# Designing a nanobody against a ketosteroid isomerase-like protein

The target, a ketosteroid isomerase-like protein from Actinomycetes: MSGTLQDAFRDGDRMLIQSIYRGHIVGAPHSFAVPMATVLHLRGHRIVSDTDYYNLADLLRQSGLPPTWTPPKG

The starting nanobody, numbered sequentially along its chain: QVQLVQSGGGLVQAGGSLRLSCAASVRLSSLISMGWYRQAPGKQRELVADILINGDTLYADSGKGRFTISRDNAKNTVYLQMNRLKPEDTAVYYCHARLLPPTLGDAWGQGTQVTVSS

This is the structural model for those sequences.
């Protein structure tokens, strides 16, 4: 699984990364590729937090999995 | 799964220079950031320099003005140029990458010793 950069925007202490989140869930019939936004918060010169946003329902639909699918307990 | 392979380092006299290299097994556009940390004996690992996915650079105060981080996207490689080295720069230097998305975790290089003699 990986994110692949499409664009990045910075305003002060925040950065938005627009990317494609790609992967394949083990056991799923198909791979997925969904748009993802990542928001970084900077403090001085350190990354202090990040949050990723993507559509899980679309990820599961692309993967050929039901919307109620959850990862196997491990 | 992401591998970081370091090169460079070694023994140098105070006032000298070294260049560290770190090659990633993935495109740098798949990494939120890539850079270096260092750890001296008896101290906590500390940030040295970081380069963000957009190319912005972050520097810790300890090497500011003496150290320069840069990248070559075609080679999936990041460089740390260290000039005017001081004995207090003596440490093991670790290449670090933060994966995109962050839930994929971090990757660390194997470490390289930098020793600055007076």
């Amino acid at each position: 699984m990986s994110g692949t950069l499409q664009d990045a925007f910075r305003d002060g202490d925040r950065m938005l990364i627009q990317s494609i989140y790609r992967g394949h869930i083990v056991g799923a019939p198909h791979s997925f590729a969904v748009p993802m936004a990542t928001v970084l918060h900077l403090r001085g010169h350190r990354i202090v937090s990040d949050t990723d946003y993507y559509n899980l329902a679309d990820l599961l639909r692309q993967s050929g999995l039901p919307p109620t699918w959850t990862p196997p307990k491990g | 799964q992401v591998q970081l392979v370091q090169s460079g380092g070694g023994l140098v006299q105070a006032g000298g220079s070294l260049r560290l290299s770190c090659a990633a097994s993935v495109r740098l556009s798949s990494l939120i950031s890539m850079g270096w940390y260092r750890q001296a004996p008896g101290k906590q690992r500390e940030l040295v320099a970081d380069i963000l996915i957009n190319g912005d650079t972050l520097y810790a105060d300890s090497g500011k003005g003496r150290f320069t981080i840069s990248r070559d996207n075609a080679k999936n490689t990041v460089y740390l140029q260290m000039n005017r080295l001081k004995p207090e720069d003596t440490a093991v230097y670790y290449c670090h990458a933060r994966l995109l998305p962050p839930t994929l975790g971090d990757a660390w290089g194997q470490g390289t010793q930098v020793t600055v003699s007076s």

Every structure, and every gain or loss in binding, was computed rather than measured.

## Design 1: Ser33Asn, Leu100Gln, Pro101Tyr and Pro102His

Let's talk about Ser33Asn, Leu100Gln, Pro101Tyr and Pro102His, which together were predicted to hurt binding badly. In the parent sequence (the best so far), the binder's CDR3 loop laid Leu100 against target Gly3 and Met36, and its prolines across target Tyr21, Met36, Asp50 and Asp52. Binder Ser33 only grazed target Ile47.

The variant could not be placed reliably and was dropped. Losing both prolines may have relaxed the loop's shape.

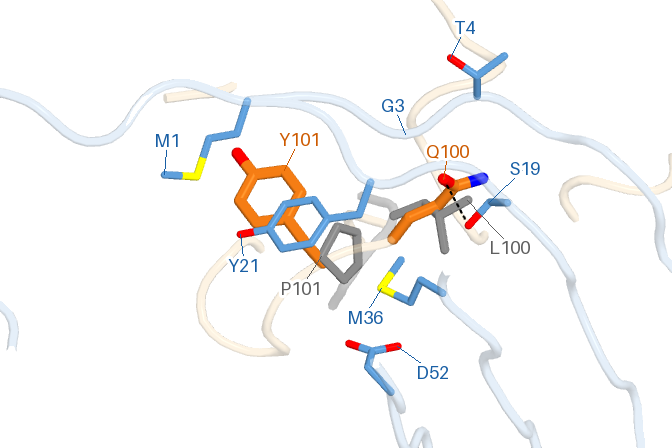
Leu100Gln and Pro101Tyr near target Gly3, Tyr21 and Met36, with old side chains gray, new ones orange and target residues blue. Here and below, any dashes link polar atoms that lie close in one sampled model; some don't hold up in repeat predictions, and the text doesn't count them.

## Design 2: Ser30Gln and Asp56Tyr

Once Ser30Gln and Asp56Tyr were introduced, the nanobody became a weaker predicted binder. Its Ser30, in CDR1, had hydrogen-bonded to the backbone of target Gly3, which glutamine merely brushed. In CDR2, Asp56 had formed a salt bridge with target Arg10. Tyrosine still hydrogen-bonded to that arginine and reached target Leu42, but offered no negative charge. Either loss could have mattered, and neither replacement was kept.

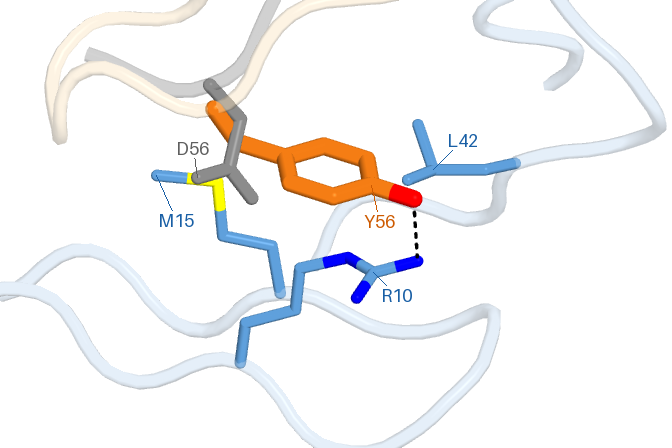
Asp56Tyr beside target Arg10, Met15 and Leu42.

## Design 3: Leu104Ile

With Leu104Ile, the binder's modelled hold loosened. This CDR3 leucine had rested against target Met1, whereas isoleucine found no lasting partner, perhaps because it branches closer to the backbone. Binder Leu52 also lost touch with target Leu42. Leucine stayed.

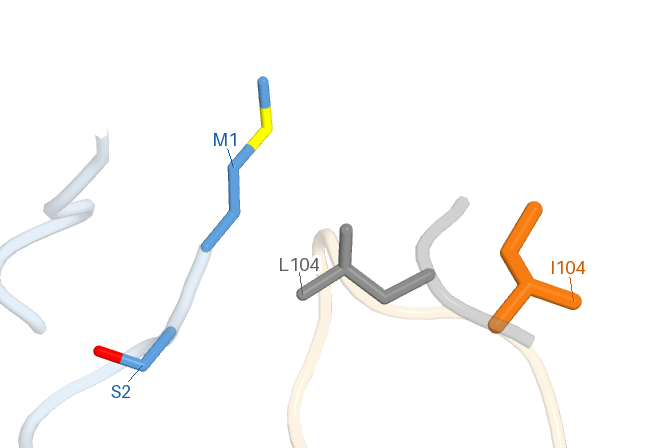
Leu104Ile beside target Met1 and Ser2.

## Design 4: Leu104Phe

Grafting Leu104Phe onto the parent sequence weakened its predicted grip. The ring still met target Met1, and binder Ser29 gained packing against target Leu5, so the contacts did not explain the decline. The parent sequence stood.

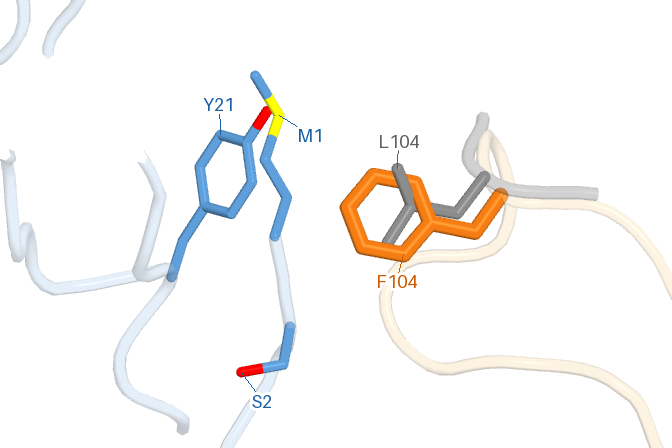
Leu104Phe with target Met1, Ser2 and Tyr21.

## Design 5: Asn54Pro and Asp56Tyr

When Asn54Pro and Asp56Tyr faced the parent sequence, the predicted advantage stayed with the parent. Binder position 54 moved from target Met15 to Leu5, Asp7 and Ala8, while Tyr56 lay against target Arg10 without a salt bridge. Other packing rearranged, and binder Ser30 lost its hydrogen bond. Both designs carrying Tyr56 had now declined, suggesting that the charge mattered, though neither isolated it.

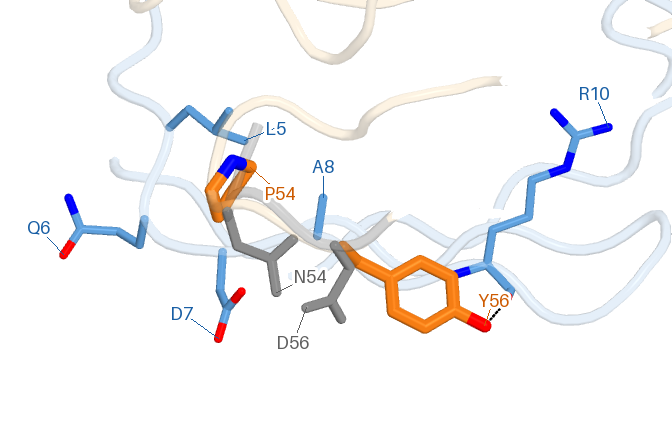
Asn54Pro and Asp56Tyr near target Leu5, Asp7, Ala8 and Arg10, with the old binder laid onto the new pose.

## Design 6: Ser29Met, Leu52Tyr, Pro102Tyr and Leu104Tyr

Consider Ser29Met, Leu52Tyr, Pro102Tyr and Leu104Tyr: they sharply reduced computed binding and were discarded. Binder Ser29 had paired backbones with target Leu5, and Leu52 had nestled among target Met15, Leu42 and Ile47. No dependable complex emerged. Every replacement enlarged a contacting residue, so crowding was a plausible cause.

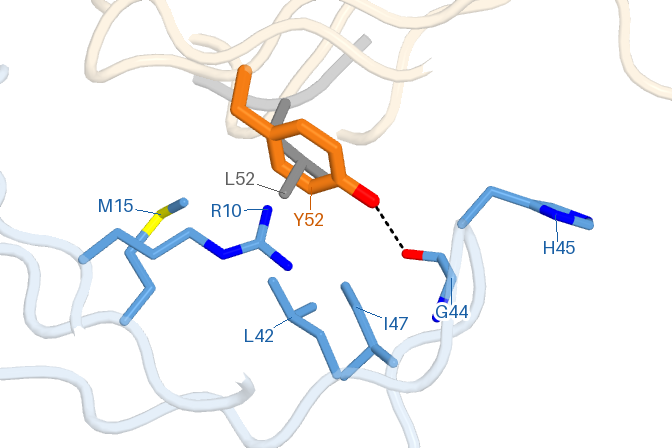
Leu52Tyr among target Met15, Leu42, His45 and Ile47.

## Design 7: Leu52His

Once Leu52His was in place, the nanobody was predicted to bind more weakly. Where leucine had filled the target's Met15, Leu42 and Ile47 patch, histidine only skimmed Met15, Leu42 and His45. A flat, polar ring probably suited this oily surface poorly, and it was not retained.

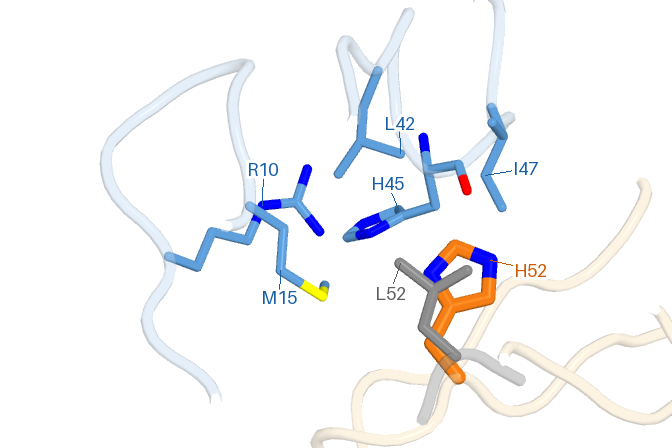
Leu52His facing target Met15, Leu42, His45 and Ile47.

## Design 8: Leu52Met

With Leu52Met, the predicted hold tightened. Methionine kept target Met15 and Leu42 and traded Ile47 for His45. Binder Asp50 gained packing and a hydrogen bond with that histidine, and binder Ile32 reached target Ile47, although Leu100 left target Met36. Unlike histidine, a flexible nonpolar chain could apparently adapt to the patch. This became the parent sequence.

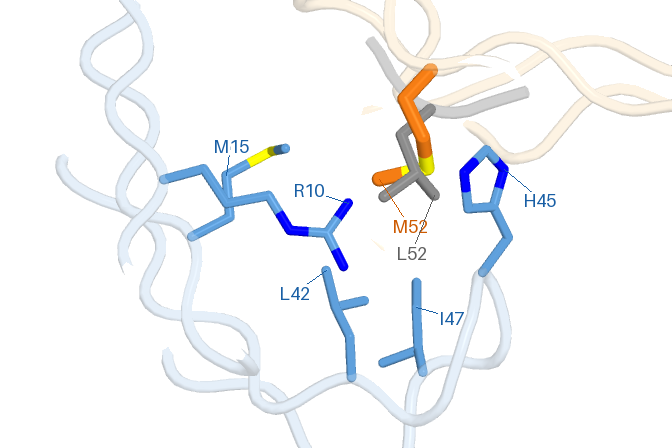
Leu52Met among target Met15, Leu42, His45 and Ile47.

## Design 9: Ile32Leu and Asp50Tyr

Adding Ile32Leu and Asp50Tyr to the parent sequence improved its modelled grip. Binder Leu32 touched target Leu40 and Ile47, just as isoleucine had. In CDR2, Tyr50 gave up the hydrogen bond to target His45 but still leaned on it. The binder's framework also engaged that histidine, Tyr37 by hydrogen bonding and Leu47 by packing, while Met52, Leu58 and Arg98 let go of it.

This rearrangement hinted at a role for the tyrosine, but neither replacement was tested alone. Both were carried forward.

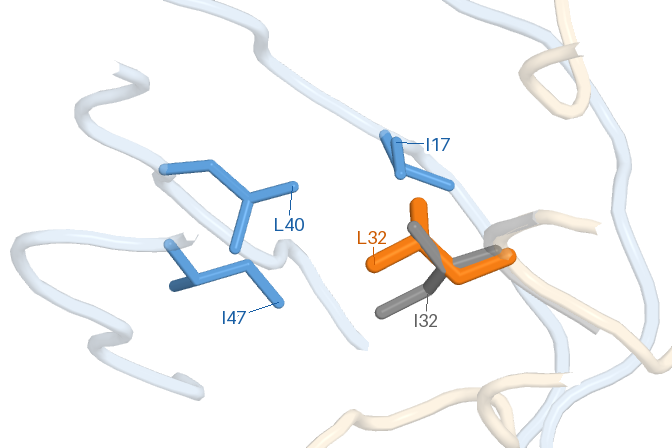
Ile32Leu beside target Ile17, Leu40 and Ile47.

## Design 10: Ile53Tyr and Leu100Phe

Ile53Tyr and Leu100Phe versus the parent sequence ended in a large predicted advantage for the parent. Binder Ile53 had touched target Leu5, while Leu100 had sat against target Gly3 and Ile17, with a backbone hydrogen bond to the glycine. The variant had no trustworthy placement, possibly because two new rings were too bulky for this surface.

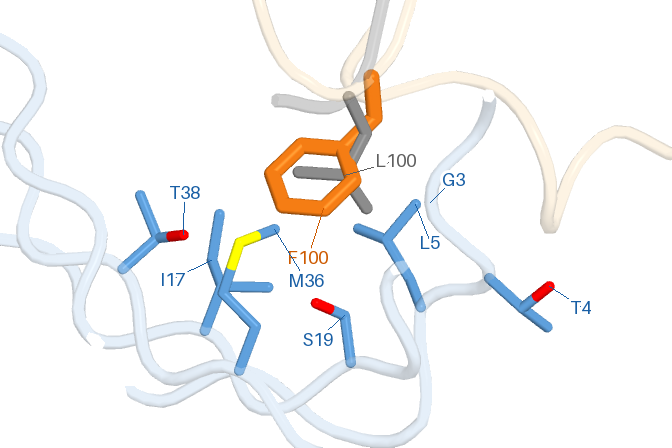
Leu100Phe near target Gly3, Leu5, Ile17 and Met36.

## Design 11: Ser29Gly, Tyr50Asp, Leu100Phe and Thr103Tyr

Let's turn to Ser29Gly, Tyr50Asp, Leu100Phe and Thr103Tyr. They greatly hurt predicted binding and were rejected. Binder Phe100 spread across target Gly3, Leu5, Ile17, Ser19, Met36 and Thr38, but the nanobody shifted, and the backbone hydrogen bonds at its positions 29 and 100 vanished. Binder Asp50 recovered its bond to target His45, and Tyr103 hardly reached the target. Broader packing seemingly could not repay the lost backbone pairing.

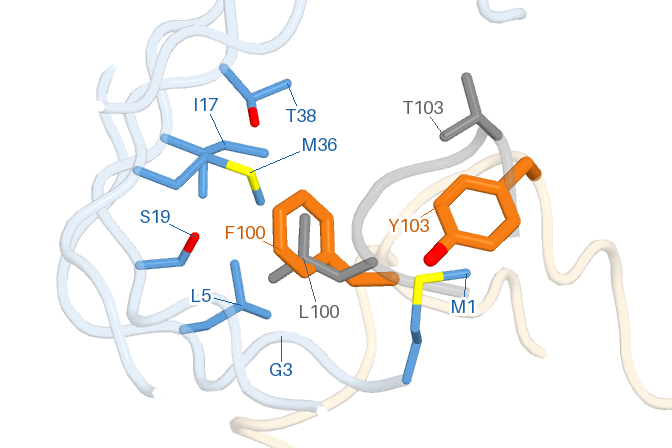
Leu100Phe and Thr103Tyr with target Met1, Gly3, Ile17 and Met36.

## Design 12: Ser29Ile and Leu104Val

Once Ser29Ile and Leu104Val went in, expected binding became far weaker, so the parent sequence remained. The original residues had held target Leu5 and Met1, respectively, and the new arrangement was too uncertain to read. Valine branches near the backbone, as isoleucine did in design 3, and may have shared its difficulty at position 104.

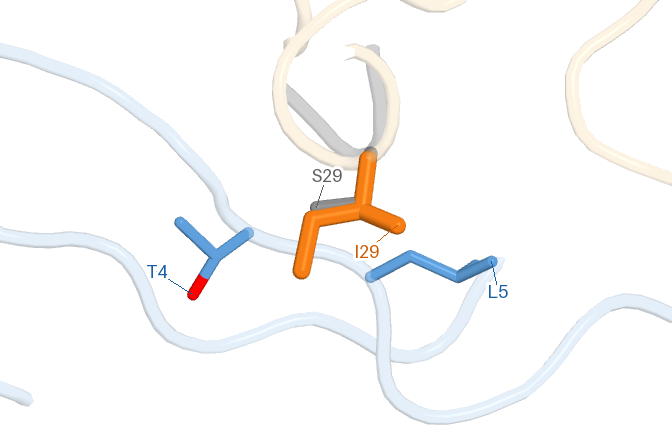
Ser29Ile beside target Thr4 and Leu5.

## Design 13: Leu58Met, Arg98Leu, Pro102Tyr and Leu104Ser

With Leu58Met, Arg98Leu, Pro102Tyr and Leu104Ser, the computed hold loosened drastically. Binder Leu58 had touched target Gly44, Arg98 and Pro102 had met target Ile47, and Leu104 had covered target Met1. No convincing complex was found. Removing a positive charge near target Asp50, or a nonpolar partner for Met1, could have contributed. None of the replacements was kept.

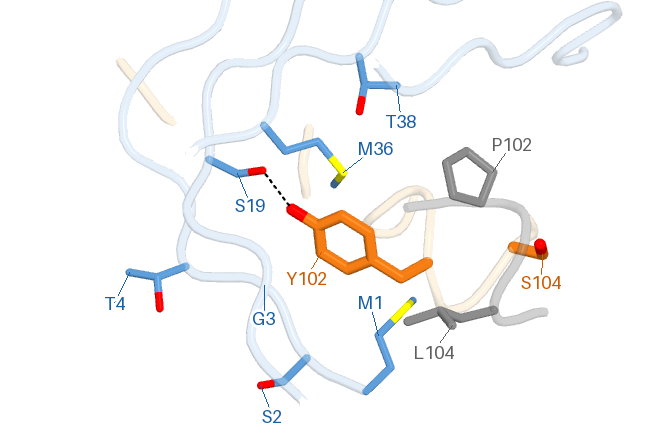
Pro102Tyr and Leu104Ser with target Met1, Ser2, Gly3 and Met36.

## Design 14: Pro102Ala

Grafting Pro102Ala onto the parent sequence greatly loosened its predicted grip. Proline had lain against target Ile47 and Asp50. Alanine kept only the Asp50 packing, but gained a backbone hydrogen bond to target Asp52. Binder Leu32 lost target Ile47 and Tyr37 lost its bond to target His45, while new packing appeared elsewhere. These mixed changes did not readily explain so large a drop. The parent sequence was unchanged.

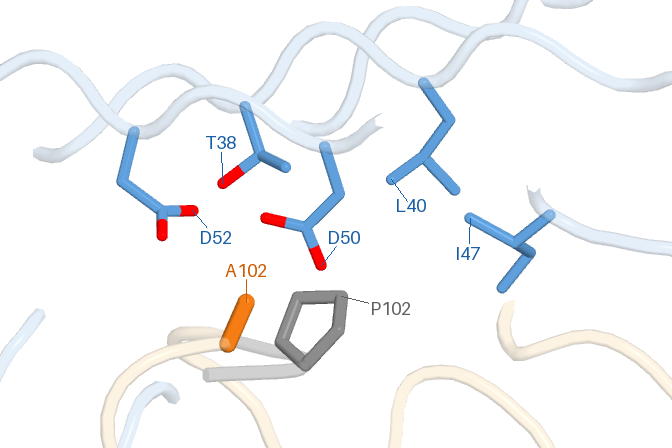
Pro102Ala near target Ile47, Asp50 and Asp52.

## Design 15: Leu104Arg

Between Leu104Arg and the parent sequence, predicted binding favored the parent by far. Leucine had given target Met1 a compact, nonpolar neighbor, and the arginine variant could not be positioned with confidence. Charge was probably unwelcome here, although the declines with isoleucine and phenylalanine suggested that shape mattered too.

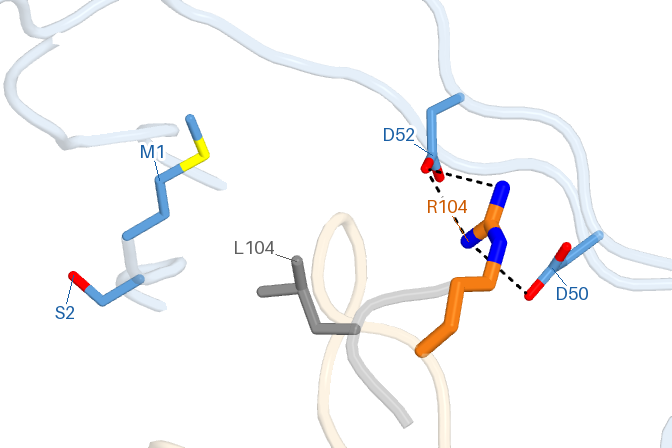
Leu104Arg with target Met1, Ser2, Asp50 and Asp52.

## Design 16: Ser29Leu, Leu32Glu, Ile53Met and Leu100Ser

Now take Ser29Leu, Leu32Glu, Ile53Met and Leu100Ser, which severely hurt modelled binding and were set aside. The old residues had engaged target Gly3, Leu5, Ile17, Leu40 and Ile47, a largely nonpolar surface. No reliable structure resulted, but placing glutamate's charge beside target Leu40 and Ile47 was likely costly, as was shrinking binder Leu100 to a polar serine.

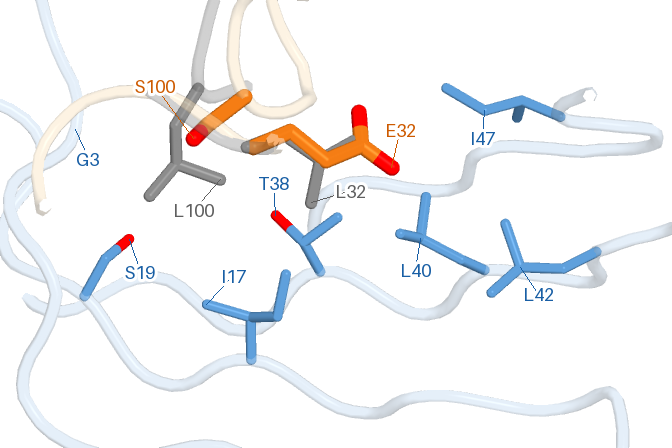
Leu100Ser and Leu32Glu near target Gly3, Ile17, Leu40 and Ile47, with the variant laid onto the earlier design's pose.

## Design 17: Leu32Ile, Met52Leu, Pro102Ala and Asp106Ser

Once Leu32Ile, Met52Leu, Pro102Ala and Asp106Ser were introduced, the nanobody became a tighter predicted binder, and all were kept. The restored Ile32 touched target Ile17 and Leu40, and the restored Leu52 touched target Met15 and Ile47. Binder Tyr50 gained packing against target Ile47 and a hydrogen bond to the His45 backbone. Binder Ser30 regained its bond to target Gly3, though Tyr37 lost its own to His45.

Binder Ala102 made the same contacts as in design 14, and position 106 had no stable target contact before or after. Alanine's effect thus appeared to depend on its companions, perhaps because Tyr50 now covered the target Ile47 that proline had left.

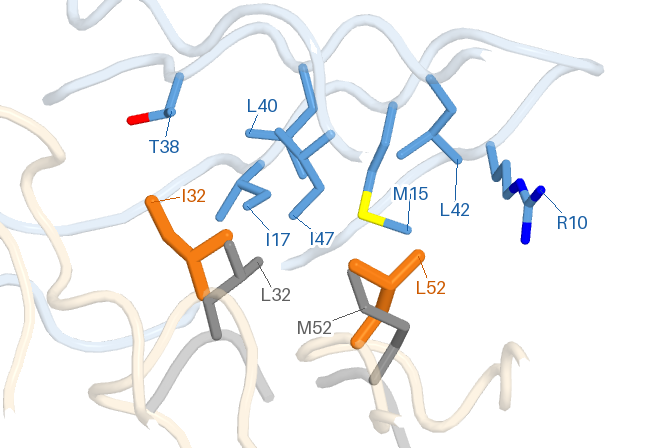
Met52Leu and Leu32Ile among target Met15, Ile17, Leu40 and Ile47.

## The resulting nanobody

Design 17 was the best overall: QVQLVQSGGGLVQAGGSLRLSCAASVRLSSLISMGWYRQAPGKQRELVAYILINGDTLYADSGKGRFTISRDNAKNTVYLQMNRLKPEDTAVYYCHARLLPATLGSAWGQGTQVTVSS

It differed from the start only by Asp50Tyr, Pro102Ala and Asp106Ser, yet was predicted to bind far better.

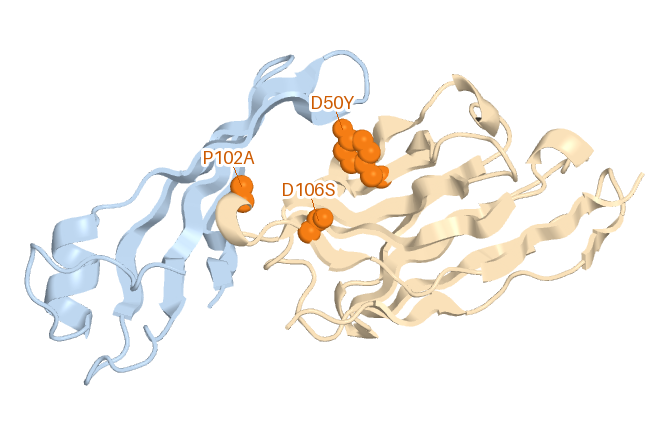
The whole final complex, with the target pale blue, the binder pale orange and side chains that differ from the start as orange spheres.

## What this target wants from a binder

The predictions favored hydrogen bonds to the target's N-terminal backbone, from binder Ser29 to Leu5 and from binder Ser30 and Leu100 to Gly3. Around these, they favored medium-sized nonpolar side chains: isoleucine or leucine at 32 against target Leu40, leucine or methionine at 52 against Met15, isoleucine at 53 against Leu5, leucine at 100 against Gly3 and Met36, and specifically leucine at 104 against Met1.

The best model also set binder Tyr50 against target His45 and Ile47, and Pro101 against target Tyr21 and Met36. Its salt bridges joined binder Asp56 to target Arg10 and binder Arg98 to target Asp50.

The predictions disfavored polar or charged residues on the nonpolar patches, aromatic rings in CDR3 or at positions 52 and 53, and loss of the backbone bonds or the Asp56 charge, though much of that evidence came from combined replacements. Alanine at 102 was favored only in combination, so it is best judged together with the rest of the interface.